# Designing a minibinder against a Kurthia SLAP domain protein

The site on this SLAP domain protein from Kurthia posed a problem of mixed chemistry. Aromatic and aliphatic side chains lay among charges of both signs and exposed backbone, so a 92-residue minibinder had to cover greasy surface while finding partners for polar groups. All structures and binding effects described here came from computation, not laboratory measurement.

Target sequence: MKLLFEQTWDRTISHQDRTLIEQIFEYCNKDVCYTHIRTAMNHKNEQLVTLLVHNTTDYTITFQERFVRFGDLEGIFTIPKLTIPPYTSMPWTFIFKS

Starting binder: MKKKLKLSEEDLEFLQRLFQIYYSADPGQGEEGEEFKKELKEYEKEYEKLSNEEKLKLIRKYRKKPKNNYSGYSSKDVALLYLIFESYIEEQ

Predicted structure:
Amino acid sequence: MKLLFEQTWDRTISHQDRTLIEQIFEYCNKDVCYTHIRTAMNHKNEQLVTLLVHNTTDYTITFQERFVRFGDLEGIFTIPKLTIPPYTSMPWTFIFKS
Amino acid sequence: MKKKLKLSEEDLEFLQRLFQIYYSADPGQGEEGEEFKKELKEYEKEYEKLSNEEKLKLIRKYRKKPKNNYSGYSSKDVALLYLIFESYIEEQ
């Protein structure tokens, strides 16, 4: 398994957040779909959940009307910018409406 | 000729976190992504009028608030902060 950042994430992420995500990736269980990184609240009181998304398969995962469940949160997401290569984990932030 | 905006490490980290959270939250889940893009477009002219002193004042106003909680932010100020960082990285 390797850790990859989407192009803009890679260019703009702070050193502190990069280090945090690298540490989470090193020690997390990668046999699950998602590892929690942080939860934030936007200015519209919607939950912004940053997850480390694990692709343990030998094929590329994309998000086209893809169902995502994390605990009690769920949604269907289309994310053209997020393409996860085989055996790769990538961080992404998901909006879950209440 | 306008001077380049100079950010402290703390100001930069604040903007980077806000940008990362809102950048990912624009993933094209239909209305959510389009709504934020419309907000950014709506406030572009106001952003262009900001002096560097006004930009720093805005950053410092919000940086002192709790991390990872933007619920007390106005839609205008979120858009302005996002645009400040987006422009800053283009200048680097």

In the starting model, the binder's first helix lay against target Thr8, Trp9, Thr12 and Leu48, and the following loop reached target Trp92 and Ile95. Binder Asn68 and Tyr70 formed backbone hydrogen bonds with target Met41. Each mutant was made from, and compared with, the best design so far. All substitutions were in the binder.

## 1. Positions 20, 25 and 70

The predicted effect of p.Gln20His, p.Ala25Lys and p.Tyr70Phe on target engagement was a large reduction from the starting design. In the first helix, His20 kept the hydrogen bond to target Thr12 but left Trp9. Loop residue Lys25 paired with target Glu46 while approaching the like-charged Lys44, and Phe70 stopped packing against target Met41. Binder Ser24 also lost its hydrogen bonds to target Trp9 and Trp92, so the cost may have been spread widely.

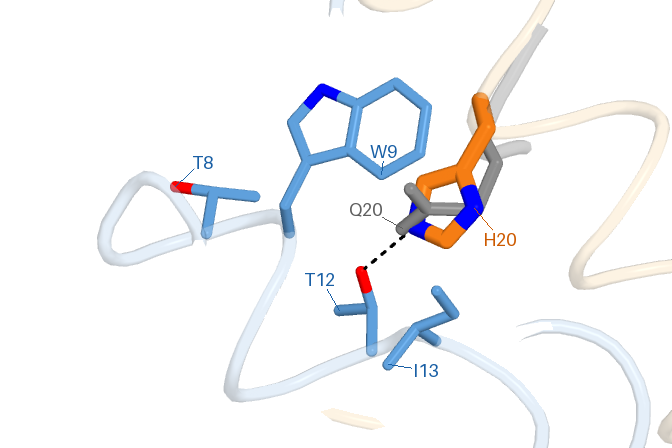
The site of p.Gln20His, with the old side chain gray, the new one orange, and target Thr8, Trp9, Thr12 and Ile13 blue. The close-ups each come from a single predicted structure, whose polar contacts are dashed; the discussion ignores those that don't recur across predictions.

## 2. Positions 24, 25 and 68

With p.Ser24Tyr, p.Ala25Asp and p.Asn68Arg included, the binder was expected to fall far short of the starting design. Tyr24 traded serine's hydrogen bonds to target Trp9 and Trp92 for contact with Ile95, while Asp25 paired with target Lys81. Arg68 brought positive charge beside target Arg38, and binder Arg17 lost its salt bridge to target Asp17. Repulsion and lost hydrogen bonds plausibly outweighed the new ion pair.

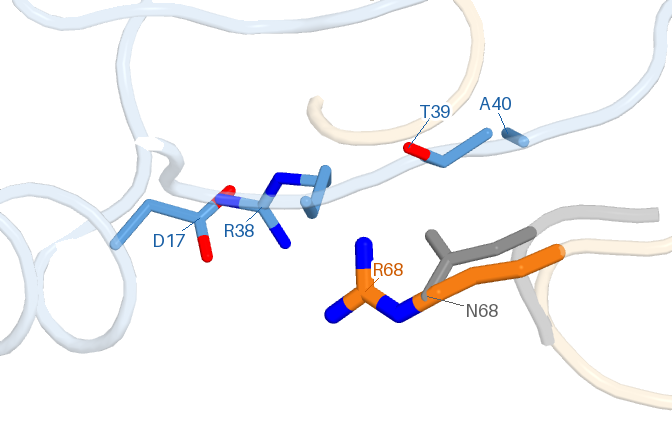
The p.Asn68Arg substitution beside target Asp17, Arg38, Thr39 and Ala40.

## 3. Positions 25 and 75

Modelling p.Ala25Gly with p.Ser75Lys suggested better binding, and this mutant became the best design so far. Gly25 only grazed target Ile95, which alanine had rested against. In the fourth helix, Lys75 replaced a hydrogen bond to target His43 with packing. These contacts did not explain the gain, although glycine may have eased the loop's fit.

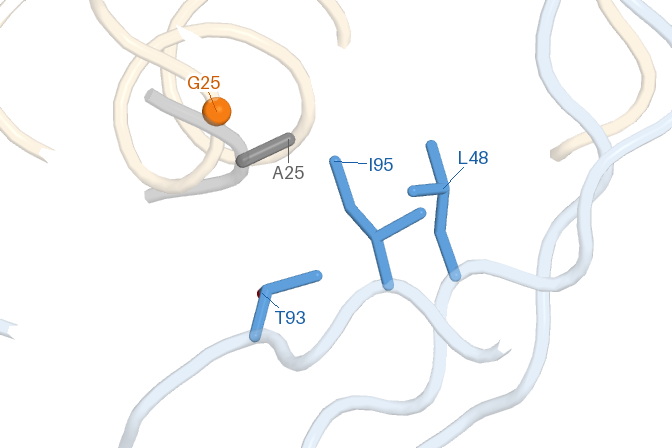
The p.Ala25Gly substitution near target Leu48, Thr93 and Ile95.

## 4. Positions 16, 21 and 75

Swapping in p.Gln16Asn, p.Ile21Val and p.Lys75Met left a much weaker predicted binder. Asn16 still bonded to the target backbone at Thr12 and added Ser14, Val21 kept target Leu48 but lost Ala40, and Met75 stayed against target His43. Elsewhere, binder Glu13 lost target Gln16, and binder Glu39 lost target His43 and Lys44. Shortening the helix side chains may have disturbed the wider fit.

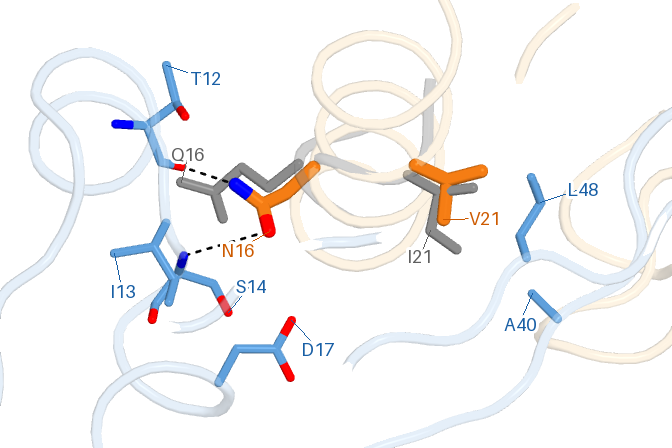
The p.Gln16Asn and p.Ile21Val substitutions with target Thr12, Ile13, Ser14, Asp17, Ala40 and Leu48.

## 5. Positions 22, 75 and 78

For p.Tyr22Asn, p.Lys75Trp and p.Val78Tyr, the prediction was severe impairment. No reliable binding mode emerged. All the original residues had touched target His43, with Tyr22 hydrogen bonding to both its side chain and backbone. Removing that tyrosine while adding bulky rings nearby probably spoiled the fit around the histidine.

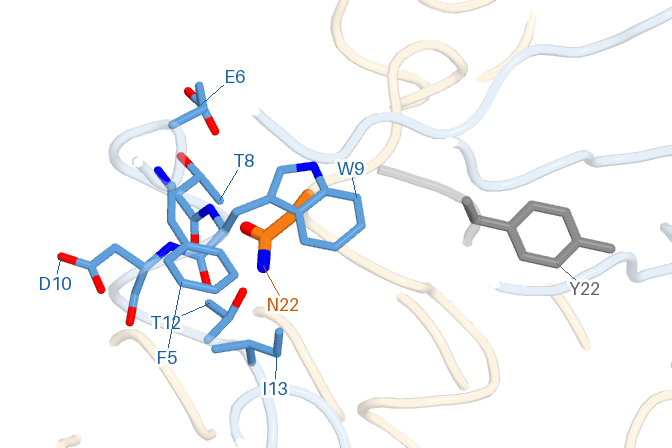
The p.Tyr22Asn substitution, with the mutant laid onto the earlier design's pose, and target Phe5, Glu6, Thr8, Trp9, Asp10, Thr12 and Ile13.

## 6. Positions 13, 23 and 70

The computed effect of p.Glu13Arg, p.Tyr23Leu and p.Tyr70Lys was sharply reduced engagement. The model could not place the mutant confidently. Glu13 had hydrogen bonded to target Gln16, Tyr23 to target Glu6 and Thr8, and Tyr70 had covered target Met41 and Asn42. Leucine could not replace the tyrosine hydroxyl, but its share of the loss was unknown.

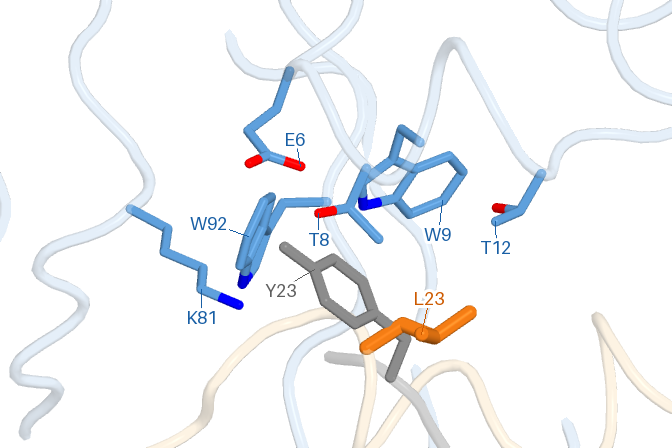
The p.Tyr23Leu substitution among target Glu6, Thr8, Trp9, Thr12, Lys81 and Trp92.

## 7. Positions 21, 22 and 70

As long as it carried p.Ile21Met, p.Tyr22Arg and p.Tyr70Arg, the binder was predicted to trail the best design so far badly. Its placement was uncertain. Ile21 had contacted target Ala40 and Leu48, and the tyrosines had lined the target from Met41 to His43. Flexible cations were probably poor replacements for those rings, particularly near target Lys44.

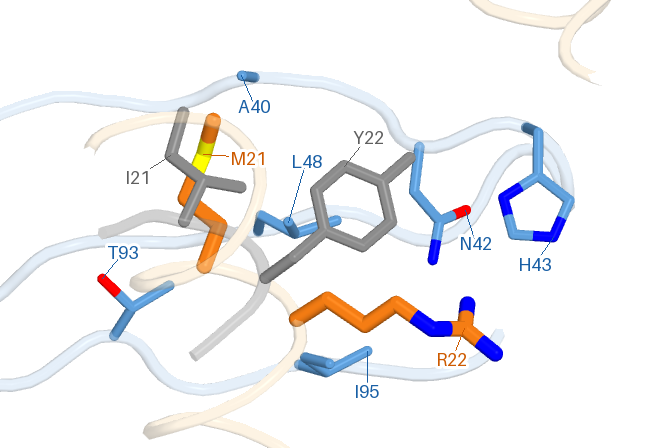
The p.Ile21Met and p.Tyr22Arg substitutions with target Ala40, Asn42, His43, Leu48, Thr93 and Ile95.

## 8. Positions 32, 68 and 75

Modelling p.Glu32Ala, p.Asn68Gln and p.Lys75Arg pointed to far poorer binding. No dependable pose was found. Alanine removed the second-helix carboxylate that had paired with target Lys97, while the other substitutions enlarged residues beside target Ala40 and His43. Lost attraction or crowding could have contributed.

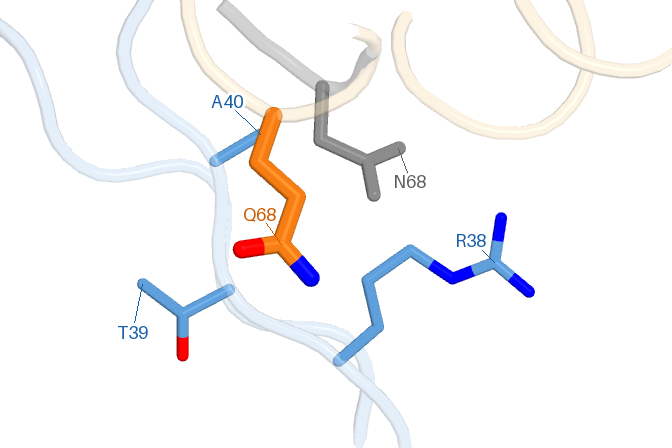
The p.Asn68Gln substitution beside target Arg38, Thr39 and Ala40.

## 9. Positions 29, 68 and 75

Introducing p.Gln29Asn, p.Asn68His and p.Lys75His gave a binder expected to be much weaker. The shorter Asn29 left target Ile79 and only brushed Ile76. His68 kept the backbone bond to target Met41 and extended to Arg38, while His75 touched target His43 and Lys44. Binder Glu39 lost both of those residues as binder Glu32 took up Lys44, suggesting an unhelpful rearrangement of the second helix.

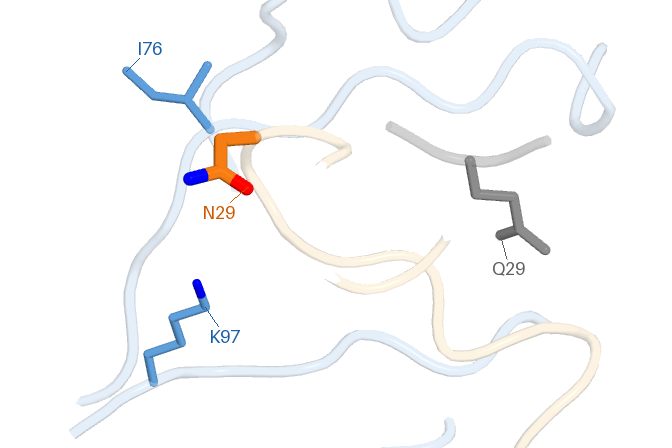
The p.Gln29Asn substitution, with the old binder laid onto the new pose, and target Ile76 and Lys97.

## 10. Positions 20 and 68

For p.Gln20Asn with p.Asn68Gly, the computed verdict was a large impairment. Asn20 retained target Trp9 and the hydrogen bond to Thr12 but no longer reached Ile13. Gly68 kept the backbone bond to target Met41 and gave up Ala40. These modest packing losses did not readily explain so large a drop.

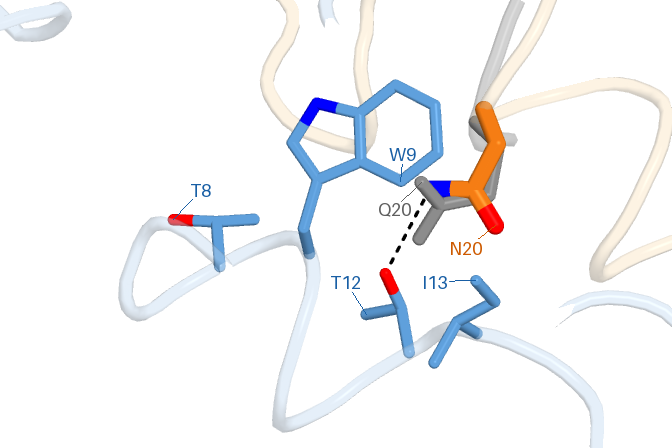
The p.Gln20Asn substitution with target Thr8, Trp9, Thr12 and Ile13.

## 11. Positions 19 and 68

The modelled effect of p.Phe19Tyr and p.Asn68Gly on engagement was a steep decline. Tyr19, in the first helix, stayed against target Thr12 but lost Thr8, and its hydroxyl found no target partner. Gly68 again relinquished target Ala40. The cost could not be assigned to either substitution.

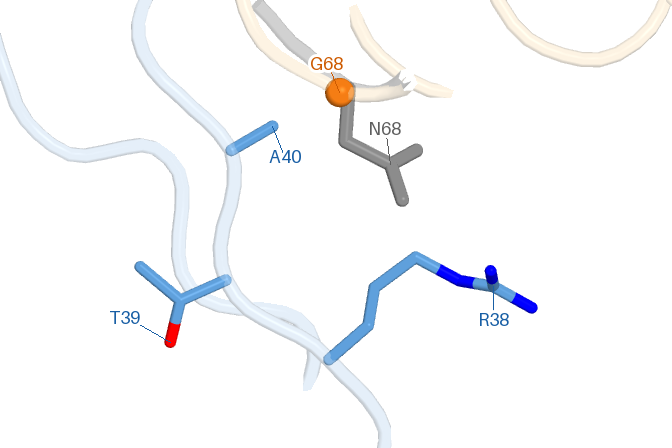
The p.Asn68Gly substitution beside target Arg38, Thr39 and Ala40.

## 12. Positions 23, 32 and 39

With p.Tyr23Thr, p.Glu32Pro and p.Glu39Gln in place, the binder was expected to underperform the best design so far by a wide margin. No convincing complex formed in the model. Threonine removed the ring that had spanned target Trp9, Lys81 and Trp92. The other substitutions removed the charges paired with target Lys97 and Lys44, and proline may also have distorted the second helix.

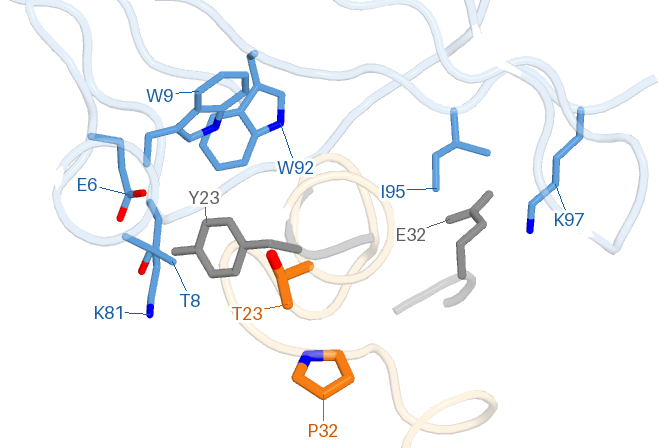
The p.Tyr23Thr and p.Glu32Pro substitutions with target Glu6, Thr8, Trp9, Lys81, Trp92, Ile95 and Lys97.

## 13. Positions 16 and 21

Modelling p.Gln16Leu and p.Ile21Tyr indicated much poorer binding. Leu16 lay against target Thr12 and Ser14 but could not make glutamine's hydrogen bond to the Thr12 backbone. Tyr21 kept target Leu48 and lost Ala40. Binder Glu13 and Phe19 also lost target contacts, consistent with a shift of the first helix.

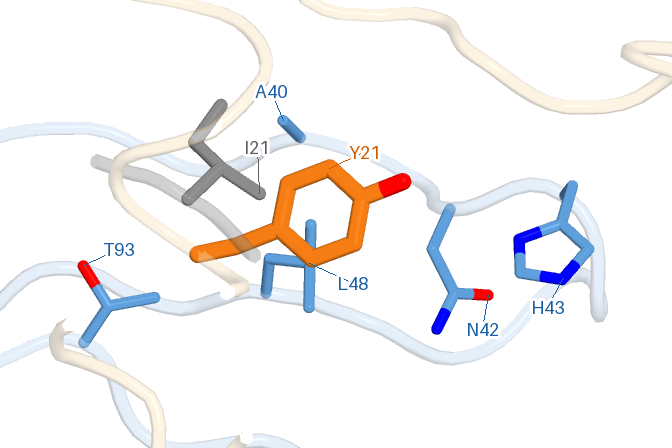
The p.Ile21Tyr substitution among target Ala40, Asn42, His43, Leu48 and Thr93.

## 14. Positions 16 and 24

Swapping in p.Gln16Tyr and p.Ser24Leu left the binder far weaker by prediction. Tyr16 also forfeited the bond to the target Thr12 backbone. Leu24 moved from target Trp92 and Thr93 to Thr8 and Trp9. Binder Asp26 gained a backbone bond with target Thr93, but binder Gln20 lost its bond to target Thr12. The larger side chains seemed to force a less favorable seating.

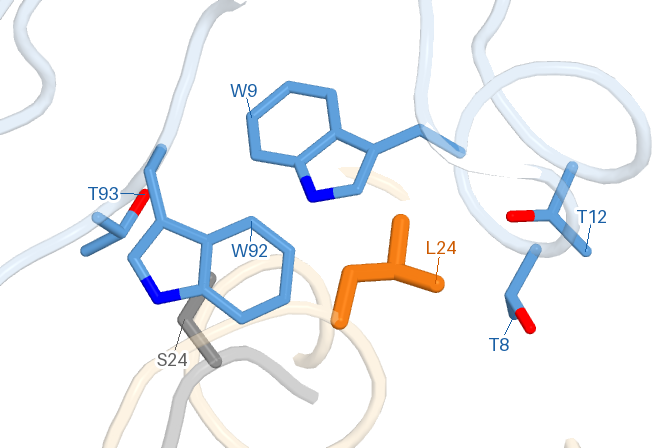
The p.Ser24Leu substitution with target Thr8, Trp9, Thr12, Trp92 and Thr93.

## 15. Positions 13 and 85

For p.Glu13Arg with p.Phe85Tyr, the forecast was heavy impairment. The pose was too uncertain to interpret. Arginine reversed the charge that had faced target Gln16, and tyrosine added a hydroxyl to the fourth-helix ring resting on target Thr12. Arg13 had also accompanied an uncertain pose in mutant 6, which made it suspect without isolating it.

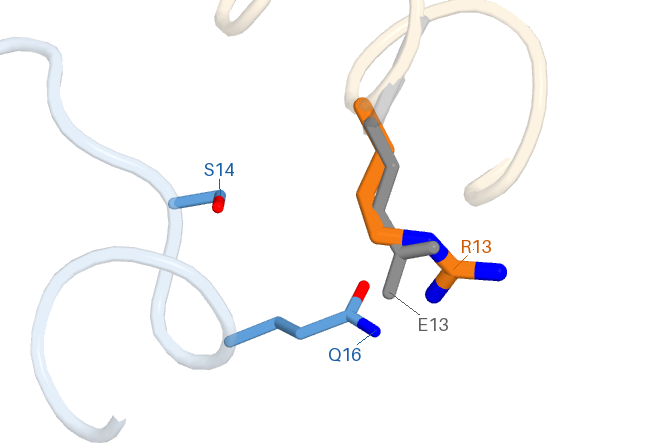
The p.Glu13Arg substitution near target Ser14 and Gln16.

## 16. Positions 21, 65 and 68

The predicted effect of p.Ile21Asp, p.Lys65Phe and p.Asn68Gly was improved engagement, and this mutant became the best design so far. Asp21 gave up target Leu48, kept Ala40 and formed a salt bridge with Arg38. Position 65 made no consistent target contact before or after, and Gly68 preserved the backbone bond to target Met41. Binder Tyr23 lost contact with target Lys81. The new ion pair was the most plausible benefit, especially as Gly68 had accompanied earlier losses, but no mutant tested it alone.

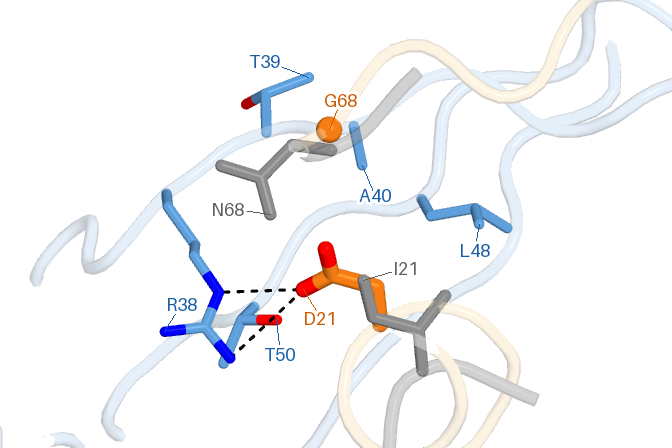
The p.Ile21Asp and p.Asn68Gly substitutions with target Arg38, Thr39, Ala40, Leu48 and Thr50.

## 17. Positions 17, 20 and 29

As long as p.Arg17Ala, p.Gln20His and p.Gln29Glu were included, the binder was expected to lag far behind the best design so far. Ala17 removed a like charge beside target Arg38, along with most of that contact. His20 exchanged a backbone bond to target Thr93 for a hydrogen bond to Thr12, and Glu29 slipped off target Ile79. Binder Glu32 paired with target Lys44 but neared the like-charged Glu46. Any relief of repulsion at Arg38 apparently failed to cover these costs.

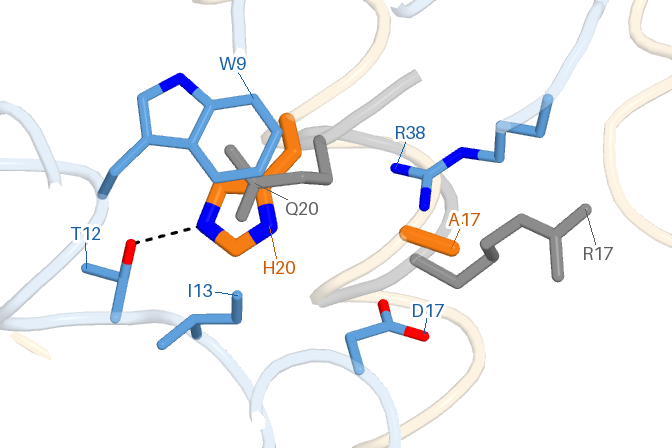
The p.Gln20His and p.Arg17Ala substitutions with target Trp9, Thr12, Ile13, Asp17 and Arg38.

## 18. Positions 20 and 73

Modelling p.Gln20Asn and p.Tyr73Phe suggested essentially unchanged binding, so neither was carried forward. Asn20 kept target Trp9 and Thr93 and added a hydrogen bond to Thr12. Either ring at loop position 73 only skimmed target His43. Asn20 and Gly68 had been predicted to fare badly together in mutant 10, so their effect appeared to depend on the surrounding sequence.

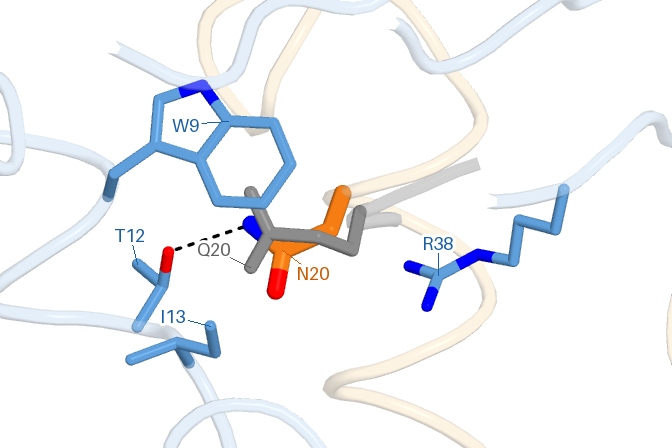
The p.Gln20Asn substitution with target Trp9, Thr12, Ile13 and Arg38.

## 19. Positions 20, 26 and 68

Introducing p.Gln20Asn, p.Asp26His and p.Gly68Asp left a binder predicted to be about equally good, and the best design so far was retained. Asn20 bonded to target Thr12 instead of Thr93. Loop residue His26 traded a salt bridge with target Lys81 for contact with Ile95. Asp68 regained target Ala40 and kept the Met41 backbone bond, while binder Arg17 paired with target Asp17. Gains and losses may have cancelled.

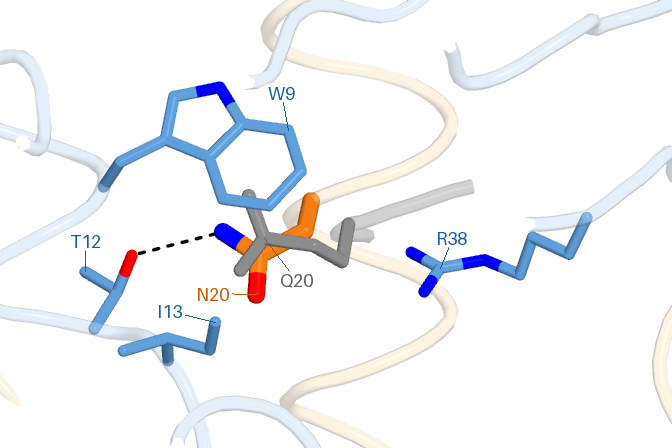
The p.Gln20Asn substitution in this mutant, beside target Trp9, Thr12, Ile13 and Arg38.

## What the predictions favor at this site

The best design overall was mutant 16, carrying p.Ile21Asp, p.Ala25Gly, p.Lys65Phe, p.Asn68Gly and p.Ser75Lys. It had a confidently modelled interface and was predicted to bind far better than the starting design.

Final binder: MKKKLKLSEEDLEFLQRLFQDYYSGDPGQGEEGEEFKKELKEYEKEYEKLSNEEKLKLIRKYRKFPKGNYSGYSKKDVALLYLIFESYIEEQ

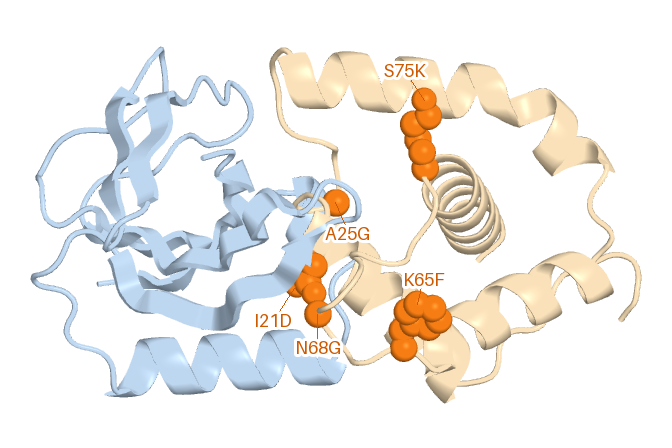
The whole final complex, with the target pale blue, the binder pale orange and side chains that differ from the start as orange spheres.

Because substitutions always came in groups, preferences at single positions remained inferences. The predictions favored a first helix with Gln16 bonding to the target Thr12 backbone, an amide at position 20 against target Trp9, and Tyr22 holding target His43. Small residues suited the next loop, with Ser24 fitting against target Trp9 and Trp92 and glycine at position 25. Binder Tyr70 covered target Ala40 to Asn42, and binder Phe85 rested on target Thr12. Position 68 bonded to target Met41 through its backbone, with either glycine or aspartate acceptable in the final background.

The favored design also met the target's cations with acids: binder Asp21 at Arg38, Glu32 at Lys97, Glu35 at Lys44 and, more dispensably, Asp26 at Lys81. The predictions argued against adding positive charge near target Arg38 or Lys44, putting bulk at binder positions 24 and 25, replacing binder Gln16 or Glu13, and removing the rings of binder Tyr22, Tyr23 or Tyr70.